Reading a nanobody interface on a DUF4287 domain-containing protein

Target, DUF4287 domain-containing protein: MGLSPKEMETAIINNLPAKTGKSINEWFNVLLKENLASNKEMKACLKEKHQVGHFQAQTIVKMYLEQ
Starting nanobody: QVQLVESGGGLVQAGGSLRLSCAASGRTSNVLPIGWFRQAPGKEREIVGAINPVRGRTYYADSVRGRVTISRDYAQNTVYLQMNSLKPEDTAVYYCAAMQYSSRSGLRDESYYAYWGQGTQVTVSS

Backbone model:
Amino acid sequence: MGLSPKEMETAIINNLPAKTGKSINEWFNVLLKENLASNKEMKACLKEKHQVGHFQAQTIVKMYLEQ
Amino acid sequence: QVQLVESGGGLVQAGGSLRLSCAASGRTSNVLPIGWFRQAPGKEREIVGAINPVRGRTYYADSVRGRVTISRDYAQNTVYLQMNSLKPEDTAVYYCAAMQYSSRSGLRDESYYAYWGQGTQVTVSS
């Protein structure tokens, strides 16, 4: 295992178009339109409504809230 | 793919105010952090301030000490730099710039900005 946590995060971000059909910036626009209040609600929306995988949803929401 | 156009520069008397605009276009440009930079004659380009438009986080350089405000117009996809109490040392070419994607680090670091406007001149007379 050679990837640091930061390197894994970067890899997840770069692979979002292939894995989910949208770049991280496109997912930020989805979250903006949903106007959800919490980390849990945002992750659930991505996973349940948009079929985004667990690690992808976690990374998207983390980056969104760190803005 | 992302384009930035500054406007609003001009000649203003010391003590006056001026609002610069940065109109952004291009796919997902509405969620990119936007920074304002300036370069005075004979000096290195320096950050004035920045905004992350997703959650509104802002940064302001010490050199502008509460004299500037950065804000965003969602509908027009435009970021503004409101400058008050202008001084002759504020005379410079002002640039807006955007990052390629949002990141927690780098708001104040010029090397993180991928897209740049052509600049707009601000001249403050005594």
């Amino acid at each position: 295992m050679g990837l640091s946590p930061k390197e894994m995060e970067t890899a997840i971000i770069n692979n979002l178009p292939a894995k989910t059909g949208k770049s991280i910036n496109e997912w930020f626009n989805v979250l903006l339109k949903e106007n959800l209040a919490s980390n849990k609600e945002m992750k659930a929306c991505l996973k349940e409504k948009h079929q985004v995988g667990h690690f992808q949803a976690q990374t998207i929401v983390k980056m969104y809230l760190e803005q | 793919q992302v384009q930035l156009v500054e406007s609003g520069g001009g000649l203003v008397q010391a003590g006056g105010s001026l609002r610069l605009s940065c109109a952004a276009s291009g796919r997902t440009s509405n969620v990119l952090p936007i920074g304002w930079f300036r370069q005075a004659p004979g000096k290195e380009r320096e950050i004035v301030g920045a905004i992350n438009p997703v959650r509104g986080r802002t940064y302001y350089a010490d050199s502008v000490r509460g004299r500037v405000t950065i804000s965003r117009d969602y509908a027009q996809n435009t970021v503004y730099l409101q400058m008050n109490s202008l001084k002759p040392e504020d005379t410079a070419v002002y640039y807006c710039a955007a990052m390629q994607y949002s990141s927690r680090s780098g708001l104040r670091d010029e090397s993180y900005y991928a897209y740049w406007g052509q600049g707009t001149q601000v001249t403050v007379s005594s």

Residues are numbered sequentially along each chain. The target's site is mostly helical. It mixes greasy side chains (Ile13, Ile24, Phe28, Leu32, Met63, Tyr64, Leu65) with polar Asn25, Asn29 and Gln67 and acidic Glu26 and Glu66. The starting nanobody meets it with all three loops: CDR1 lies along Asn25 to Asn29, CDR2 covers Tyr64 to Gln67, and CDR3 reaches Ile24, Asn25, Glu66 and Gln67. Structures and binding outcomes here are all computed; none is measured. In each step a variant is compared with the parent, the best design so far.

1. How does the substitution T28G, in CDR1, change the parent? Thr28 packs against the target's Asn25 and Glu26.
Prediction: the variant has lower predicted affinity, so Thr28 stays. Gly28 is not placed with confidence. Glycine has no side chain to fill the space beside Asn25 and Glu26, which probably costs contact.

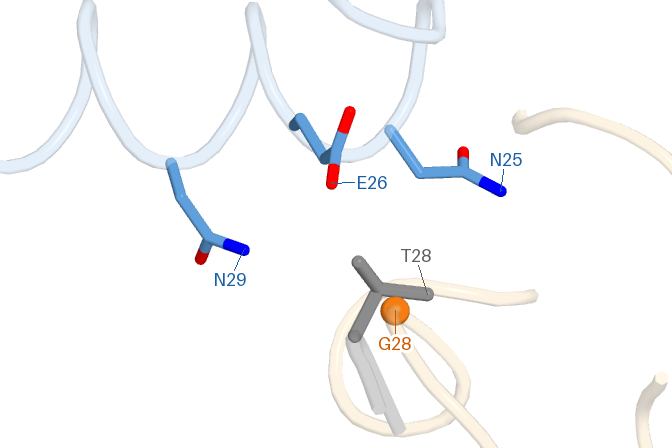
T28G, with the old side chain gray, the new one orange and the target's Asn25, Glu26 and Asn29 blue. Only one of the repeated predictions is pictured each time, with dashes for its possible hydrogen bonds; the text follows the consensus of the predictions, so the two can differ.

2. What follows from V54I in CDR2? Val54 packs on the target's Tyr64 and Gln67.
Prediction: predicted affinity is higher, and Ile54 is carried into the new parent. Ile54 keeps both contacts and adds Phe28, while Arg104 of the binder loses its salt bridge with Glu66. The larger greasy side chain likely suits this partly aromatic patch.

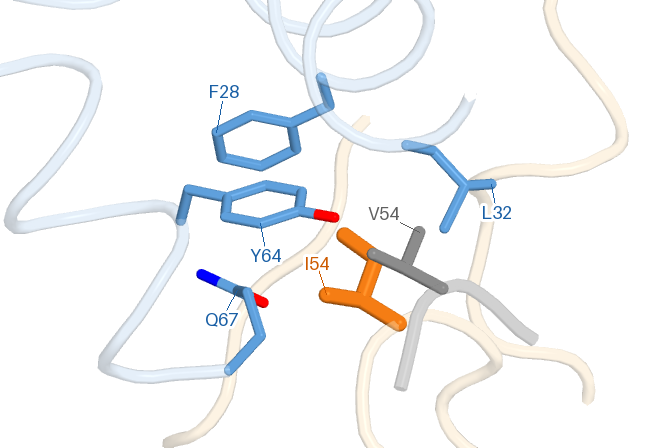
V54I beside the target's Phe28, Leu32, Tyr64 and Gln67.

3. What if R55A in CDR2 and S103A in CDR3 arrive together? Arg55 packs on the target's Leu65 and Gln67; Ser103 makes a hydrogen bond to Gln67 through its own backbone.
Prediction: this is a poorer predicted binder, and the parent is unchanged. Ala103 keeps its backbone bond, but Ala55 only grazes Gln67, and Asn52 loses its hydrogen bond there. The shorter side chain at 55 may explain the drop, though the pair is not separated.

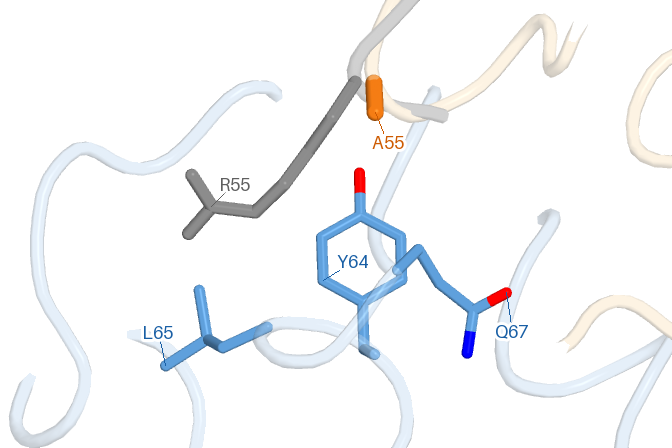
R55A beside the target's Tyr64, Leu65 and Gln67.

4. How does the parent respond to R57M in CDR2 with Y112F in CDR3? The Arg57 side chain hydrogen-bonds to the backbone of the target's Gln67, and Tyr112 packs on Lys6.
Prediction: predicted affinity is much lower, and both original residues remain. Neither new side chain settles into a reliable position. Methionine cannot replace arginine's charge or hydrogen bonding, a possible cause, but the share due to Phe112 is unknown.

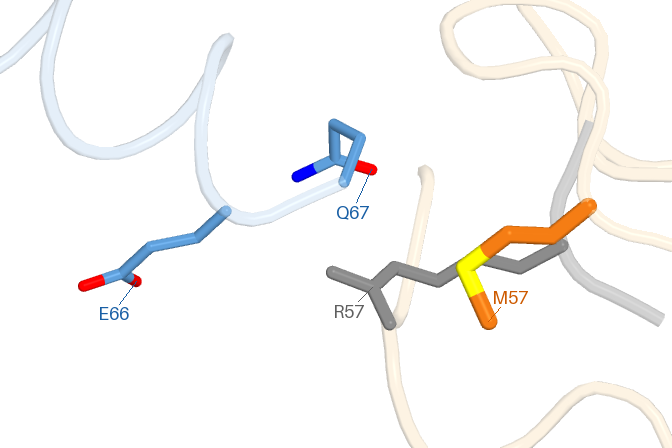
R57M beside the target's Glu66 and Gln67.

5. Does Y112D, in CDR3, alter the contact with the target's Lys6, on which Tyr112 packs?
Prediction: the variant is a poorer predicted binder, and Tyr112 stays. Asp112 holds no lasting contact with the target, despite its charge being opposite to that of Lys6. Arg104 turns to Glu9 in a new salt bridge, while Ser102 and Ser103 lose contacts. Losing the broad aromatic ring probably outweighs the added charge.

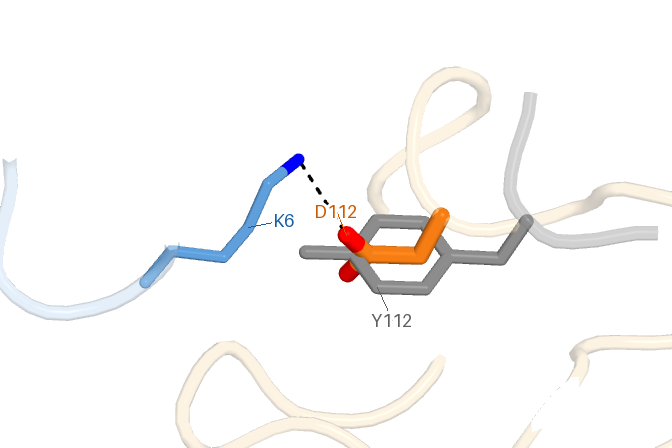
Y112D beside the target's Lys6.

6. What do I54V in CDR2 and M99L in CDR3 do together? Ile54 packs on the target's Phe28, Tyr64 and Gln67; Met99 has no steady contact.
Prediction: predicted affinity is lower, so Ile54 and Met99 remain. Val54 loses Phe28, and Leu99 is as detached as Met99 was. The smaller residue at 54 is a likely contributor, since step 2 compares the same two residues on their own; the effect of Leu99 stays open.

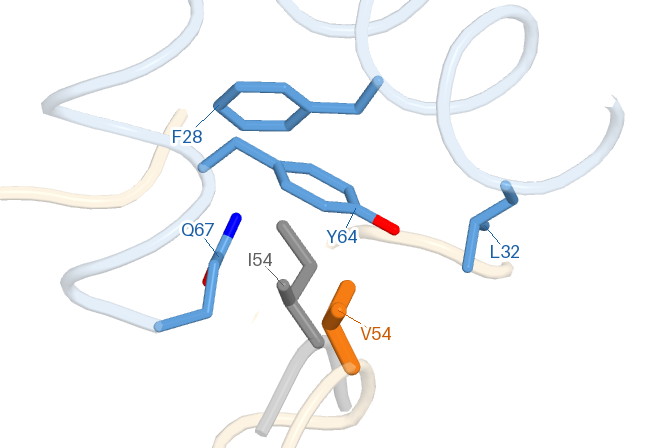
I54V beside the target's Phe28, Leu32, Tyr64 and Gln67.

7. How does N52D, in CDR2, affect the parent? Asn52 hydrogen-bonds to the target's Gln67.
Prediction: the variant is a far poorer predicted binder, and Asn52 stays. The model gives Asp52 no dependable position. The two side chains are close in size, so the new negative charge, not far from Glu66, is the likelier problem.

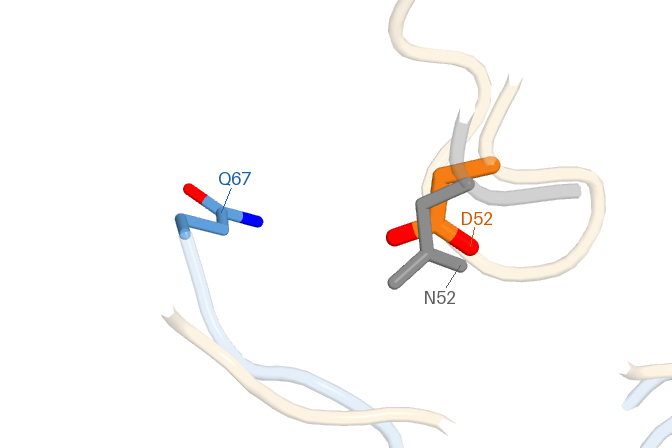
N52D beside the target's Gln67.

8. And Y112E, in CDR3, where Tyr112 packs on the target's Lys6?
Prediction: predicted affinity is again lower than the parent's, and Tyr112 is kept. Glu112 finds no stable partner on the target, and Ser103 loses its backbone hydrogen bond to Gln67. As with aspartate, an acid does not appear to make up for the lost aromatic packing.

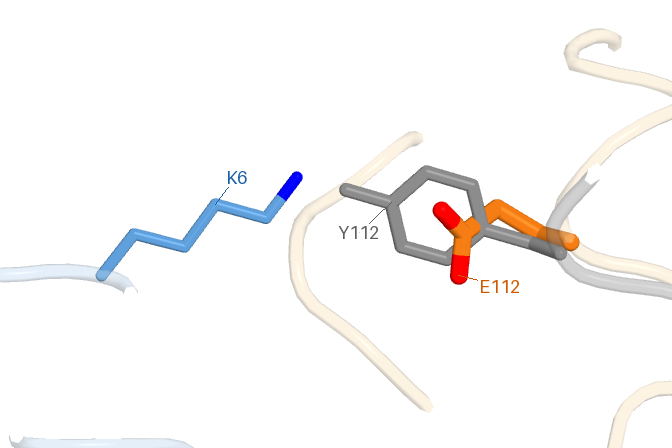
Y112E beside the target's Lys6.

9. What becomes of CDR2 when I54V is joined by R57K? Ile54 packs on the target's Phe28, Tyr64 and Gln67, and the Arg57 side chain hydrogen-bonds to the backbone of Gln67.
Prediction: this is a poorer predicted binder, and the parent stands. Neither new residue is modelled with confidence. Valine's smaller size probably hurts, as before. Lysine keeps the positive charge at 57, but its own effect cannot be read from this pair.

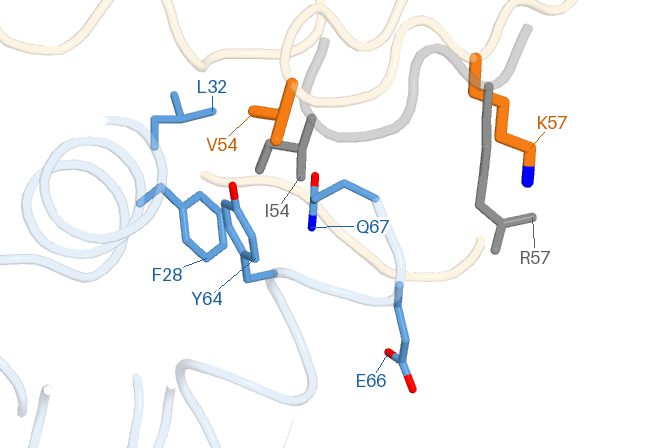
I54V and R57K beside the target's Phe28, Leu32, Tyr64, Glu66 and Gln67.

10. What if N52T in CDR2 comes with S105D in CDR3? Asn52 hydrogen-bonds to the target's Gln67, while Ser105 has no steady contact.
Prediction: predicted affinity is higher, and Thr52 and Asp105 both join the new parent. The Thr52 side chain bonds to the backbone of Gln67 and packs on that residue; Asp105 forms a salt bridge with Lys6. Opposite charges plausibly help at 105, but nothing here divides the gain between the two substitutions.

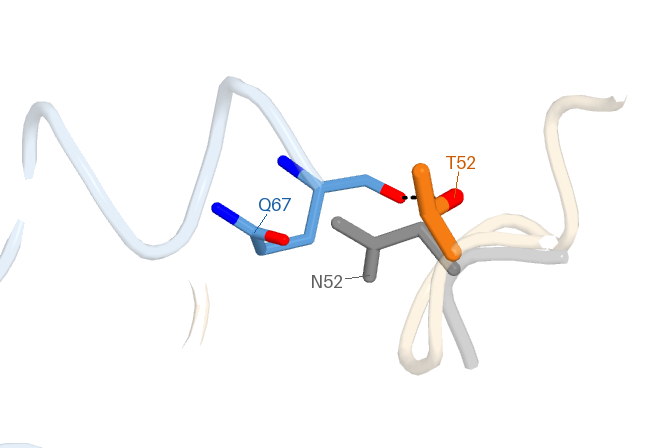
N52T beside the target's Gln67.

11. Does A114D matter, late in CDR3, where Ala114 has no steady contact with the target?
Prediction: predicted affinity is about the same, and the parent keeps Ala114. Asp114 does not reach the target either, which fits the flat result, although Ser102 loses its packing on Phe28.

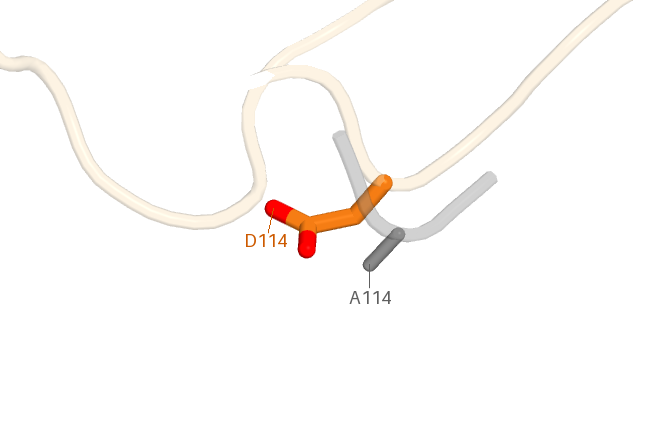
A114D, with no target residue close enough to be drawn.

12. How does S102D, in CDR3, fare? Ser102 packs on the target's Phe28 and Gln67 and hydrogen-bonds to Gln67.
Prediction: the variant is a far poorer predicted binder, so Ser102 remains. Asp102 has no trustworthy placement. A larger, negatively charged side chain is probably unwelcome between greasy Phe28 and the acidic Glu66 region.

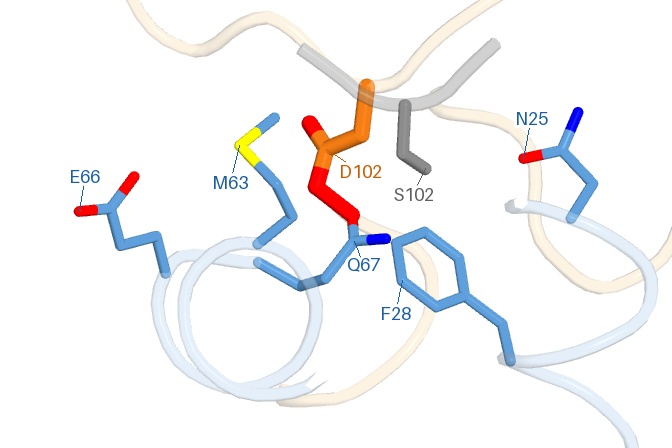
S102D beside the target's Asn25, Phe28, Met63, Glu66 and Gln67.

13. What do I54M in CDR2 and Y101Q in CDR3 do as a pair? Ile54 packs on the target's Leu32, Tyr64 and Gln67; Tyr101 packs on Ile13 and Ile24.
Prediction: predicted affinity is lower, and the parent holds. Met54 still packs well, swapping Leu32 for Phe28, whereas Gln101 makes only slight contact with Ile13, Asn14 and Asn25. Trading an aromatic ring for a polar chain beside two isoleucines may be the main cost, but the pair is not separated.

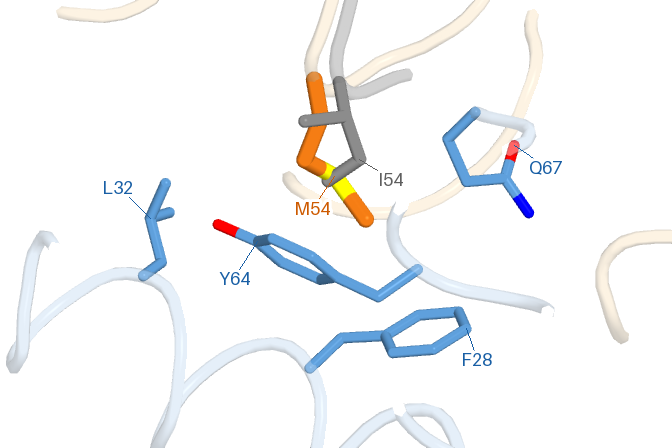
I54M beside the target's Phe28, Leu32, Tyr64 and Gln67.

14. Where does V31P in CDR1, together with R57N in CDR2, leave the parent? Val31 packs on the target's Asn25 and Phe28, and the Arg57 side chain hydrogen-bonds to the backbone of Glu66.
Prediction: this is a far poorer predicted binder, and Val31 and Arg57 stay. Neither replacement is positioned reliably. Asparagine is shorter than arginine and uncharged, which may weaken the hold near Glu66; the part played by Pro31 is unresolved.

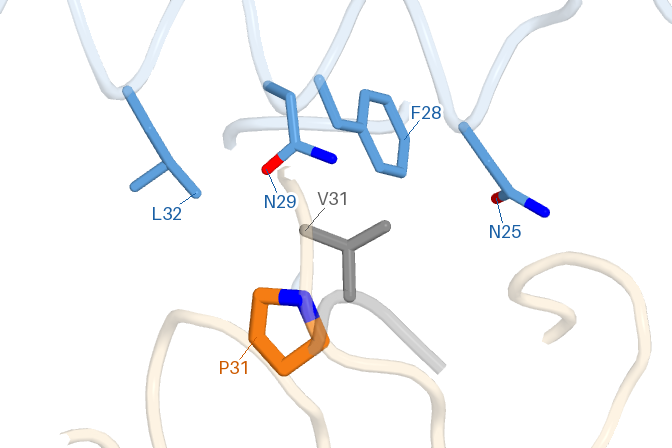
V31P, laid onto the earlier design's pose, beside the target's Asn25, Phe28, Asn29 and Leu32.

15. What does L32N do in CDR1, where the binder's Leu32 makes only marginal contact with the target's Asn25?
Prediction: the variant is a better predicted binder, and Asn32 enters the new parent. Its own contact is as slight as before. Elsewhere, Gln100 gains a hydrogen bond to Asn25 and Arg57 packs on Glu66, while Ser102 loses side-chain contacts. A polar residue may sit more comfortably near Asn25, but the contacts explain the gain only loosely.

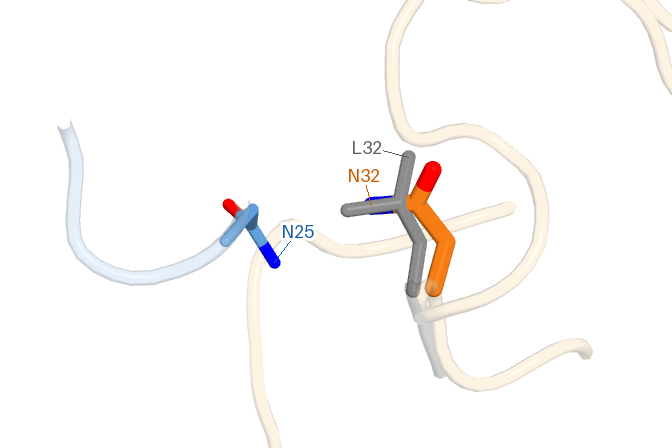
L32N beside the target's Asn25.

16. Can P33I, in CDR1, be accommodated? Pro33 lightly touches the target's Gln67.
Prediction: predicted affinity is much lower, and Pro33 stays. Ile33 has no confident position. So small a contact does not account for so large a drop, and the cause remains unclear.

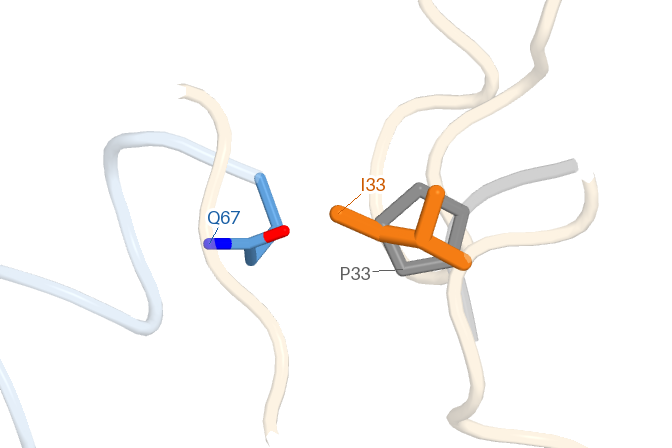
P33I beside the target's Gln67.

The best design is therefore the parent left by step 15, which differs from the start by L32N, N52T, V54I and S105D. It is a far better predicted binder than the start, with a moderately confident modelled interface.

Final nanobody: QVQLVESGGGLVQAGGSLRLSCAASGRTSNVNPIGWFRQAPGKEREIVGAITPIRGRTYYADSVRGRVTISRDYAQNTVYLQMNSLKPEDTAVYYCAAMQYSSRDGLRDESYYAYWGQGTQVTVSS

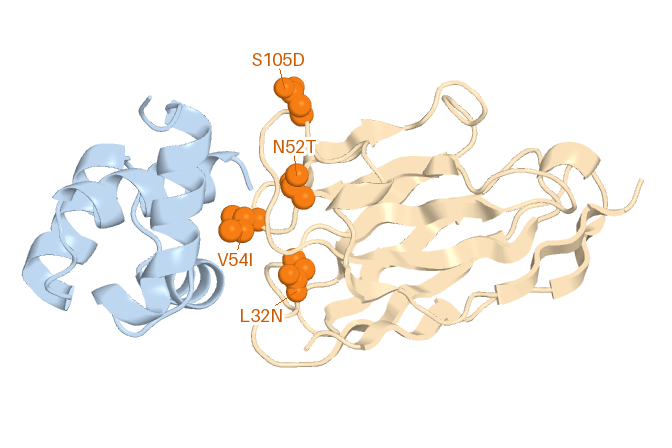
The whole final complex, with the target pale blue, the binder pale orange and the side chains that differ from the start shown as orange spheres.

What this target wants from a binder, as far as the predictions go, is a greasy centre with polar, well-fitted edges. At 54, they favor isoleucine over valine against Leu32, Tyr64 and Gln67; methionine was tried only alongside another substitution. At 101, an aromatic tyrosine suits the pocket of Ile13, Ile24, Phe28 and Met63, though its one replacement was also paired.

Around the target's Gln67, small and uncharged side chains look best. Position 52 accepts asparagine or threonine, with threonine in the better design, while aspartate there, or at 102, is strongly disfavored. Arginine is favored at 55 and 57 near Leu65, Glu66 and Gln67; every replacement tried did worse, but always in company. In CDR1, Thr28 earns its place beside Asn25 and Glu26, Asn32 is preferred to leucine, and Pro33 is best left alone. Arg27 pairs with Glu26 in the model but is never tested.

Near Lys6, opposite charge is no guarantee. Acids at 112 lose to tyrosine, and Asp105 arrives with Thr52, its salt bridge absent from the final modelled interface. The predictions advise against adding negative charge near Glu66 and Gln67, trimming the side chains that cover the greasy patch, or expecting gains from positions such as 114 that never reach the target.